A binder for this site on small ribosomal subunit protein bS16, from the Terrabacteria group, faces a mixed chemical problem. A strand offers backbone groups for hydrogen bonding, with hydrophobic side chains close by and charged ones just beyond. Covering the hydrophobic surface is generally favorable, but each polar group taken out of water needs a new partner.

Target sequence: MAVRIRLKRFGAKKQPSYRFVVADSREARNGKYIEALGYYNPMTEPATIVVDAEKTREWIKNGALPTESVRMLLVRAGIWDQVKGGRREGSPAKAAEMAAPNATATEAGRPPEA

Starting antibody Fv: VH: QVQLQESGPGLVKPSETLSLTCTVSGGSISSGNFGLGWIRQPPGKGLEWIGSIFVGVFTDYNPSLKSRVTISVDTSKNQFSLKMNSMTAADTAVYYCARELTEPVNPFGVLFTGAFDYWGQGTLVTVSS VL: QSALTQPPSVSGAPGQRVAISCTGSSANIGGGSYVHWYQQLPRTAPKLLIYGNNKRPSGVPDRFSGSQSGTSASLVITGLQPEDEADYFCQSRDSSLSALVFGTGTKVTVL

Computed backbone of the complex, before any changes:
């Protein structure tokens, strides 16, 4: 079982916002997720990227695989160097263990849509 | 400047549900990047993190407490709530709400630091028969 | 059994240097998790002193400094003053517990 760090779309049509989420690779791209790690709002000026770097690093250290889109956004936010240092020690089996039901994050109250 | 104030009952009976509110003044919790944690401290003892909520993003719980804790937000009232079911004497503590410090990295990126820079005064909750 | 252990107390005379250790493990400090430090005066809420191992928020005197090495962190108070008499707590993230954790606390006494 592979665990990915992906973008999950939220927000209204033509008013997109995204969450950085940890998900089983077998889940649909906008399907269920295990945990949220932050958000990306392309609609602000400048665009806003907010990340929990320690949780992200922990997931990568334990084998979660960021998509290329996630990696590029973390580089843009200046956060990639902090989080990438864990990936050499992680494994897919450990990330799957962290994905156990008791670790599932719940979505917080949504911000008002513009 | 942002200020936080806890409110709720000071006494809860065993097996009942604790309900606390954290009211934020001096700033809007819906303006983005607002993280709030709930932390408790038994009298004369150390601090225990209960959970955090990041408005519009996610809620994160201490796994040791997750089965009986709910953290929520009401942005129209500028308030956060903590509910904790099945209270026991071991849950007697001062309960704090606290804002998570964010750190801008560059014009695009902001980090949640995991540190708490503004704290409420705390409210003592006693669980007693 | 706490994930972050501190000495129960330290003491010093005014003007002296004291150091407070925060001993962790590979699951927290040794795994690269940042350490934060709080001062708690009697009957008050904690106040953030140091975040991100060694950064001071605005308003915290430069006689407070933090460092991290291996599985441990240290808070140093130089030029100890009577108002520094308080409890001090470290905080970090523990990957085994999947939680933010606070240290056991250290009482600083000014002689």

All structures and binding outcomes here are computed predictions, and none comes from an assay. Binder residues carry H: for the heavy chain or L: for the light, numbered sequentially along each chain, while unprefixed residues belong to the target. Each step changes the best design so far, called the parent.

At the start, CDR-H3 pairs its backbone with target Ile49 and Val51, CDR-H2 lies against Ala36 through Tyr39, and the light chain meets the helix bearing Glu54, Lys55 and Glu58.

## Step 1: Two aspartates

Could H:Asp60Pro with L:Asp94Asn cost the binder some of its grip?

Prediction: Yes, the grip loosens, and the parent stays. In CDR-H2, H:Asp60 forms a salt bridge with Lys55, though it also sits near the like-charged Glu35. L:Asp94, in CDR-L3, has no steady contact. The variant cannot be placed reliably on the target, so losing the bridge is only one plausible cause.

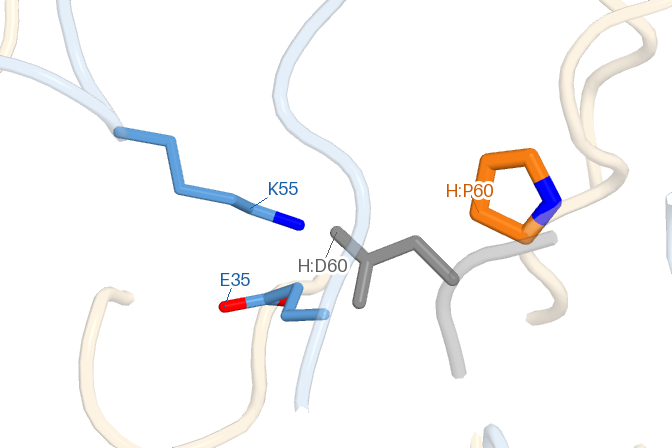
H:Asp60Pro is shown with the old side chain in gray, the new one in orange, and target Glu35 and Lys55 in blue. These views use one predicted model apiece and draw its polar contacts as dashes; the text goes by what most predictions agree on, which may be fewer bonds.

## Step 2: A glycine in CDR-H3

A basic question: what does H:Gly109Asp do to affinity?

Prediction: It reduces it sharply, and the change is dropped. The glycine only grazes Ile49 and Ala77, and no dependable binding arrangement emerges with aspartate. A charged side chain probably finds neither room nor a partner in this hydrophobic spot.

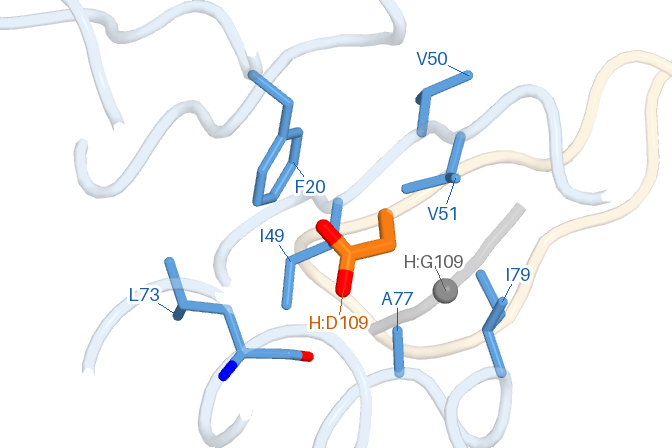
H:Gly109Asp is overlaid on the parent's pose, among target Ile49, Val51, Leu73 and Ala77.

## Step 3: The middle of CDR-H3

Would H:Asn106Asp with H:Phe108Val help or hurt the interaction?

Prediction: Hurt, and badly, so the parent stands. H:Asn106 hydrogen-bonds to the backbone of Arg76 and Ala77. H:Phe108 rests against Pro46 and Arg76 while its backbone pairs with Ile49. The variant's position is uncertain. An aspartate side chain cannot donate hydrogen bonds as an amide does, and valine lacks the ring's reach, so either change could be responsible.

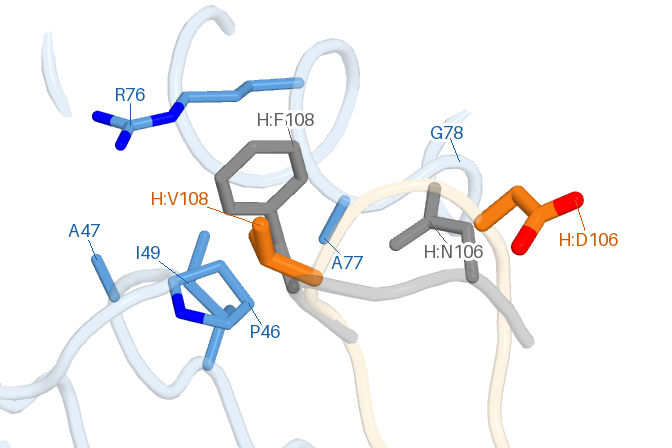
H:Asn106Asp and H:Phe108Val appear with target Pro46, Ile49, Arg76 and Ala77.

## Step 4: CDR-H2 and CDR-L1

After H:Phe58Ser and L:Ser33Tyr, how well does this binder bind?

Prediction: Probably better than before, and the variant becomes the parent. Serine at H:58 gives up most of the ring's packing against Ala36 and Leu37. Tyrosine at L:33 lies against Glu54, which serine only brushed. Elsewhere, H:Phe54 gains contact with Val50, H:Val57 with Ala36, and H:Lys66 with Thr104. The benefit may come from the tyrosine, a resettled CDR-H2, or both.

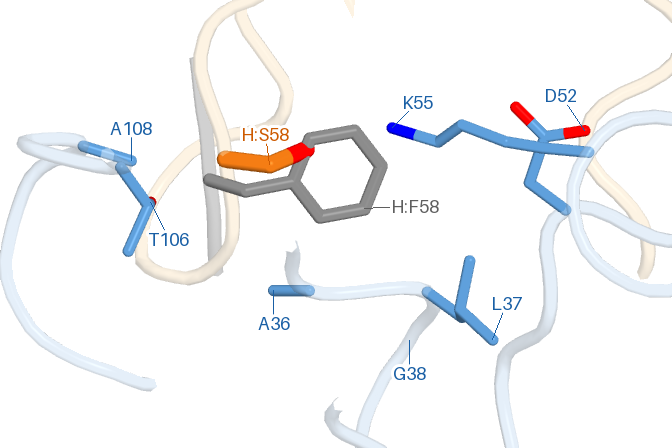
H:Phe58Ser appears with target Ala36, Leu37 and Lys55.

## Step 5: Two larger side chains

Could H:Gly32Leu with H:Leu111Trp loosen the binder's hold?

Prediction: Yes, greatly, and neither is kept. In CDR-H1, H:Leu32 retains the backbone hydrogen bond to Tyr39 and adds packing there. In CDR-H3, tryptophan loses leucine's contact with Ile79 and merely skims Gln82, while neighboring H:Phe112 loses its backbone bond to Val51. The bulky ring may disturb the strand pairing, though its effect is not isolated.

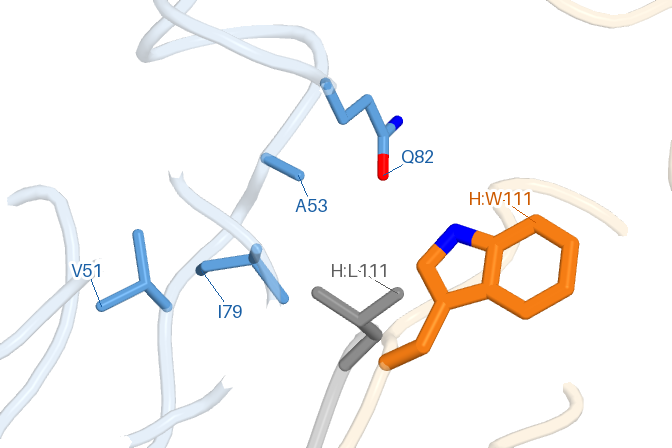
H:Leu111Trp is drawn with target Val51, Ala53, Ile79 and Gln82.

## Step 6: A proline and a hydroxyl

What do H:Asn33Pro and H:Phe112Tyr do to affinity?

Prediction: They raise it, and both carry forward. In CDR-H1, proline trades a hydrogen bond to Tyr39 for packing against Tyr39 and Val50. At H:112, the parent's phenylalanine lies against Val50, whereas tyrosine also covers Val51 and Asp52 and keeps the backbone bond to Val51. Broader coverage of this strand may outweigh the packing lost by H:Phe54 and H:Val57.

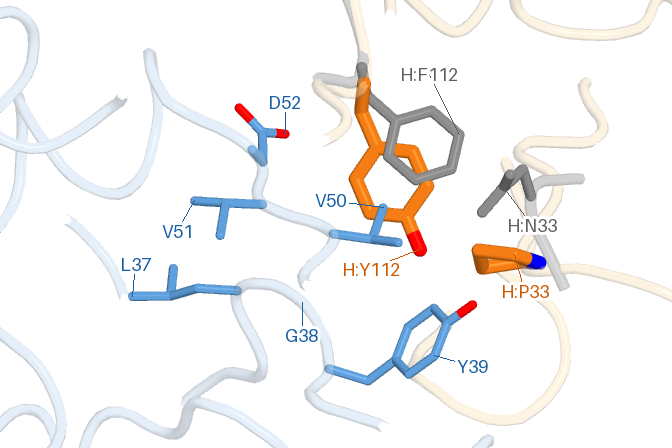
H:Asn33Pro and H:Phe112Tyr appear with target Tyr39, Val50, Val51 and Asp52.

## Step 7: A ring in CDR-H2

Would H:Phe54Leu help or hurt?

Prediction: Neither, really, so the parent stays. In this parent the phenylalanine has no steady target contact, and leucine scarcely reaches Asp52 and Ala108. Gains elsewhere in CDR-H2 may offset packing lost at Tyr39, Val50 and Asp52.

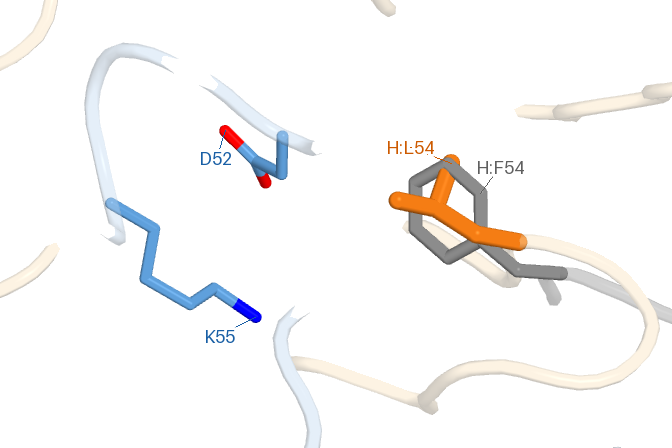
H:Phe54Leu is drawn with target Asp52 and Lys55.

## Step 8: Two tyrosines

After H:Tyr112Lys and L:Tyr33Val, how well does the binder bind?

Prediction: Probably about as well as before, and the parent is retained. Lysine keeps the backbone bond and the packing at Val51 and Asp52 but leaves Val50. Valine still touches Glu54 but cannot make tyrosine's hydrogen bond to Glu58. The binder shifts, bringing H:Phe54 against Tyr39 and Val50, which may compensate.

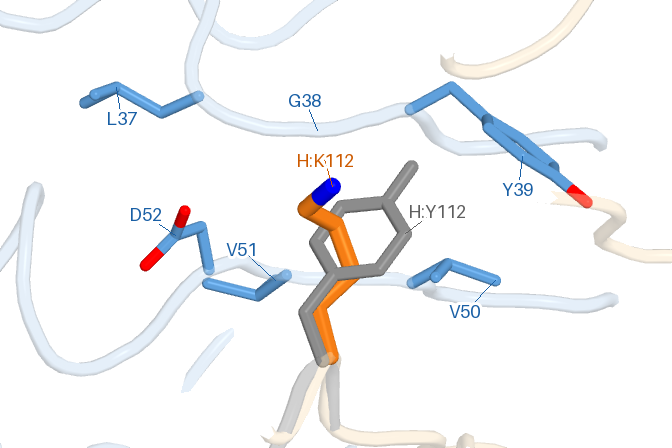
H:Tyr112Lys appears with target Val50, Val51 and Asp52.

## Step 9: Two smaller side chains

Could H:Leu111Val with L:Tyr33Ser cost some grip?

Prediction: No, the grip stays about the same, and the parent remains. Valine still reaches Ile79, suggesting that a modest aliphatic side chain suffices. Serine loses the Glu58 hydrogen bond and most contact with Glu54, but L:Ser95 now meets Glu58, perhaps softening the loss.

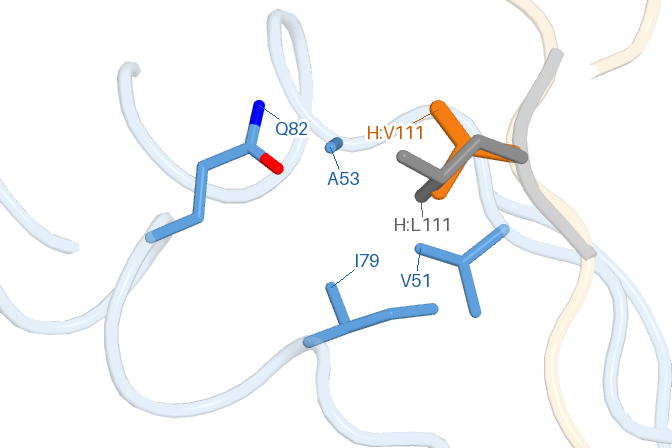
H:Leu111Val is shown with target Val51, Ala53 and Ile79.

## Step 10: CDR-H2 and CDR-H3

What happens to affinity with H:Ser58Phe and H:Leu111Val?

Prediction: It hardly moves, and neither change is adopted. The restored ring lies against Ala36 and Leu37 again, and valine preserves the Ile79 contact. Position H:58 thus appears permissive, which casts doubt on its serine as the source of the gain in step 4.

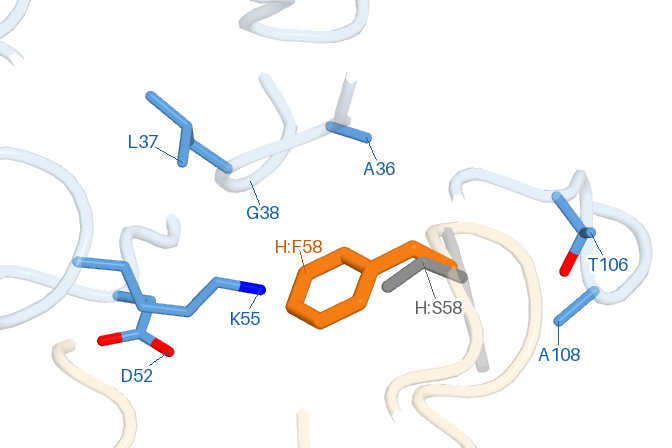
H:Ser58Phe appears with target Ala36, Leu37 and Gly38.

## Step 11: CDR-H3 and CDR-L1

Would H:Val105Pro with L:Gly31Leu help or hurt the interaction?

Prediction: Hurt, severely, and both are discarded. In the parent, H:Val105 sits against Gly78, and the L:Gly31 backbone hydrogen-bonds to Arg57. The variant yields no trustworthy complex, so contacts cannot explain the loss. Both changes restrict backbone angles, and either might distort its loop.

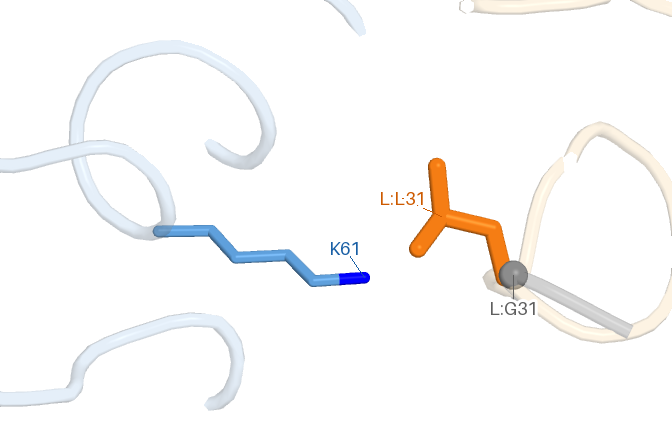
L:Gly31Leu is overlaid on the parent's pose, with target Lys61.

## Step 12: A ring in CDR-L1

After L:Tyr34Ser, how well does the binder bind?

Prediction: Probably about as well as the parent, which stays. The backbone hydrogen bond to Glu54 survives, and a further hydrogen bond to that glutamate replaces the ring's packing. The exchange appears roughly even.

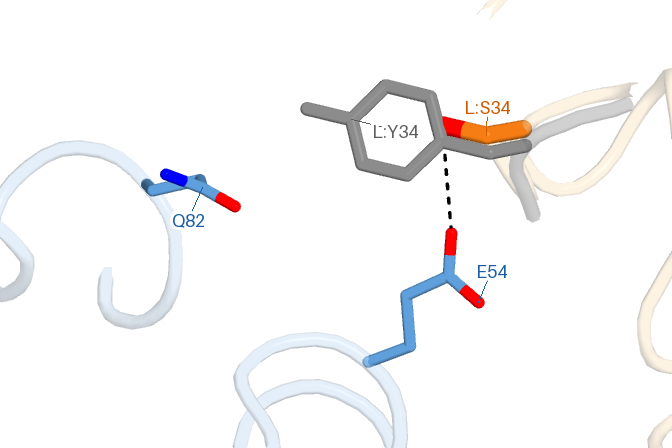
L:Tyr34Ser is drawn with target Glu54 and Gln82.

## Step 13: The CDR-H1 proline

Could H:Pro33Asn cost the binder some of its grip?

Prediction: No, it holds much as before, and the parent keeps its proline. Asparagine only brushes Tyr39, Thr48 and Val50, so proline's closer packing seems dispensable. Because this undoes half of step 6 on its own, it points to H:Phe112Tyr as the main source of that gain.

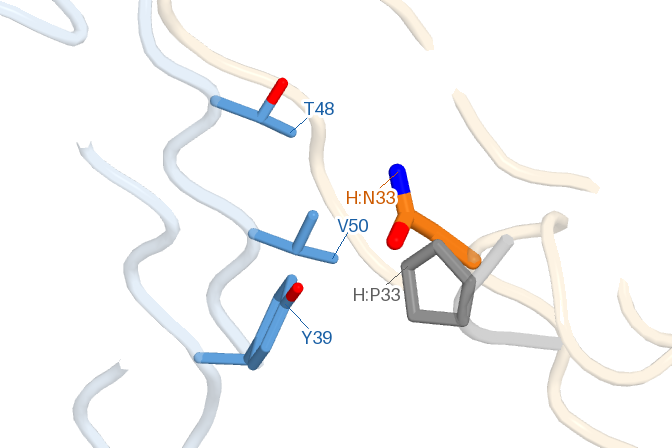
H:Pro33Asn appears with target Tyr39, Thr48 and Val50.

## Step 14: A valine in CDR-H3

Put simply, what does H:Val110Phe do to affinity?

Prediction: It raises it, giving a new parent. Phenylalanine preserves the backbone bonds to Ile49 and Val51 and extends the packing from Val50 to Thr48. In CDR-L3, L:Arg93 also gains salt bridges to Asp52 and Glu54. This single change earns the credit, probably because the ring covers more of the strand without disturbing the pairing.

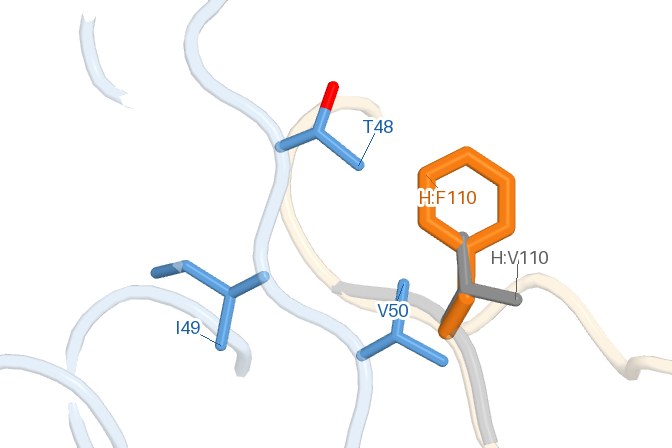
H:Val110Phe is shown with target Thr48, Ile49 and Val50.

## Step 15: Two reversions

Would H:Tyr112Phe with L:Tyr33Ser help or hurt?

Prediction: Hurt, so both tyrosines stay. Phenylalanine keeps the backbone bond and the Val50 contact but loses packing at Val51 and Asp52. Serine gives up the Glu58 bond and most contact with Glu54. The binder shifts, and L:Arg93 exchanges its bridges to Asp52 and Glu54 for one to Glu58. Since step 9 tolerates L:Ser33, suspicion falls on H:112, although the parent has since changed.

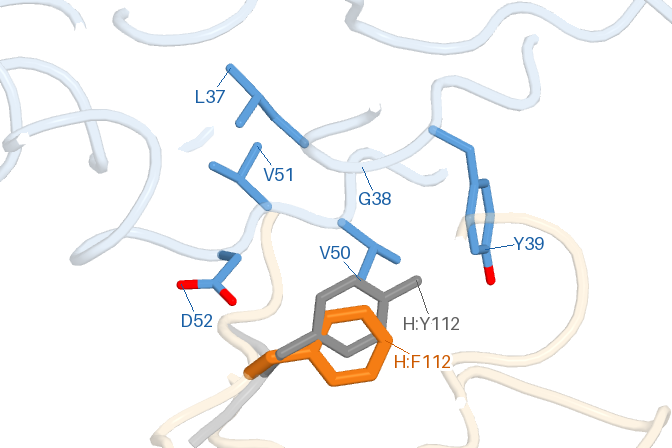
H:Tyr112Phe appears with target Val50, Val51 and Asp52.

## What this target wants

The best design is the one from step 14, carrying H:Asn33Pro, H:Phe58Ser, H:Val110Phe, H:Phe112Tyr and L:Ser33Tyr. It is predicted to bind far better than the start, with a confidently modelled interface.

Final sequence: VH: QVQLQESGPGLVKPSETLSLTCTVSGGSISSGPFGLGWIRQPPGKGLEWIGSIFVGVSTDYNPSLKSRVTISVDTSKNQFSLKMNSMTAADTAVYYCARELTEPVNPFGFLYTGAFDYWGQGTLVTVSS VL: QSALTQPPSVSGAPGQRVAISCTGSSANIGGGYYVHWYQQLPRTAPKLLIYGNNKRPSGVPDRFSGSQSGTSASLVITGLQPEDEADYFCQSRDSSLSALVFGTGTKVTVL

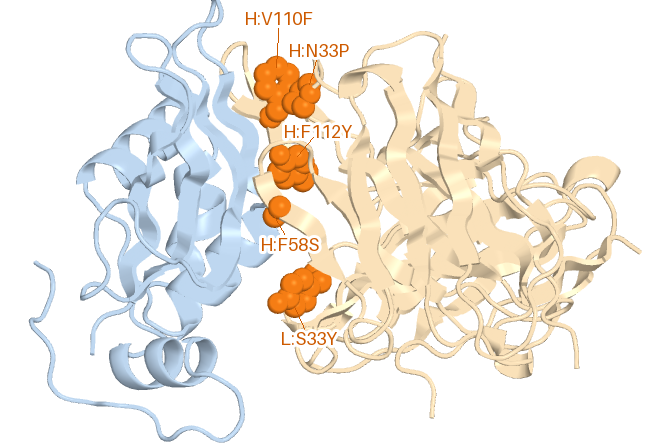
The final complex shows the target in pale blue, the binder in pale orange, and side chains that differ from the start as orange spheres.

The predictions favor a CDR-H3 whose backbone at H:108, H:110 and H:112 pairs with target Ile49 and Val51. The clearest side-chain preference is phenylalanine at H:110, over Thr48 and Val50. At H:112, tyrosine appears preferable to phenylalanine, and lysine is tolerated in a paired change, suggesting a long side chain with a polar tip. The predictions also favor glycine at H:109, leucine or valine at H:111, and keeping the H:Asn106 amide and H:Phe108 ring, which are only tested together.

Around this core, the favored design sets H:Asp60 against Lys55, L:Arg93 against Asp52 and Glu54, and L:Tyr33 against Glu54 and Glu58. Positions H:33, H:54, H:58 and L:34 accept the alternatives tried.

The predictions argue against aspartate at H:109 and, less certainly because they come in pairs, tryptophan at H:111, proline at H:60 or H:105, and leucine at L:31. Overall, they favor side chains that cover more of the target's strand while leaving the backbone pairing intact.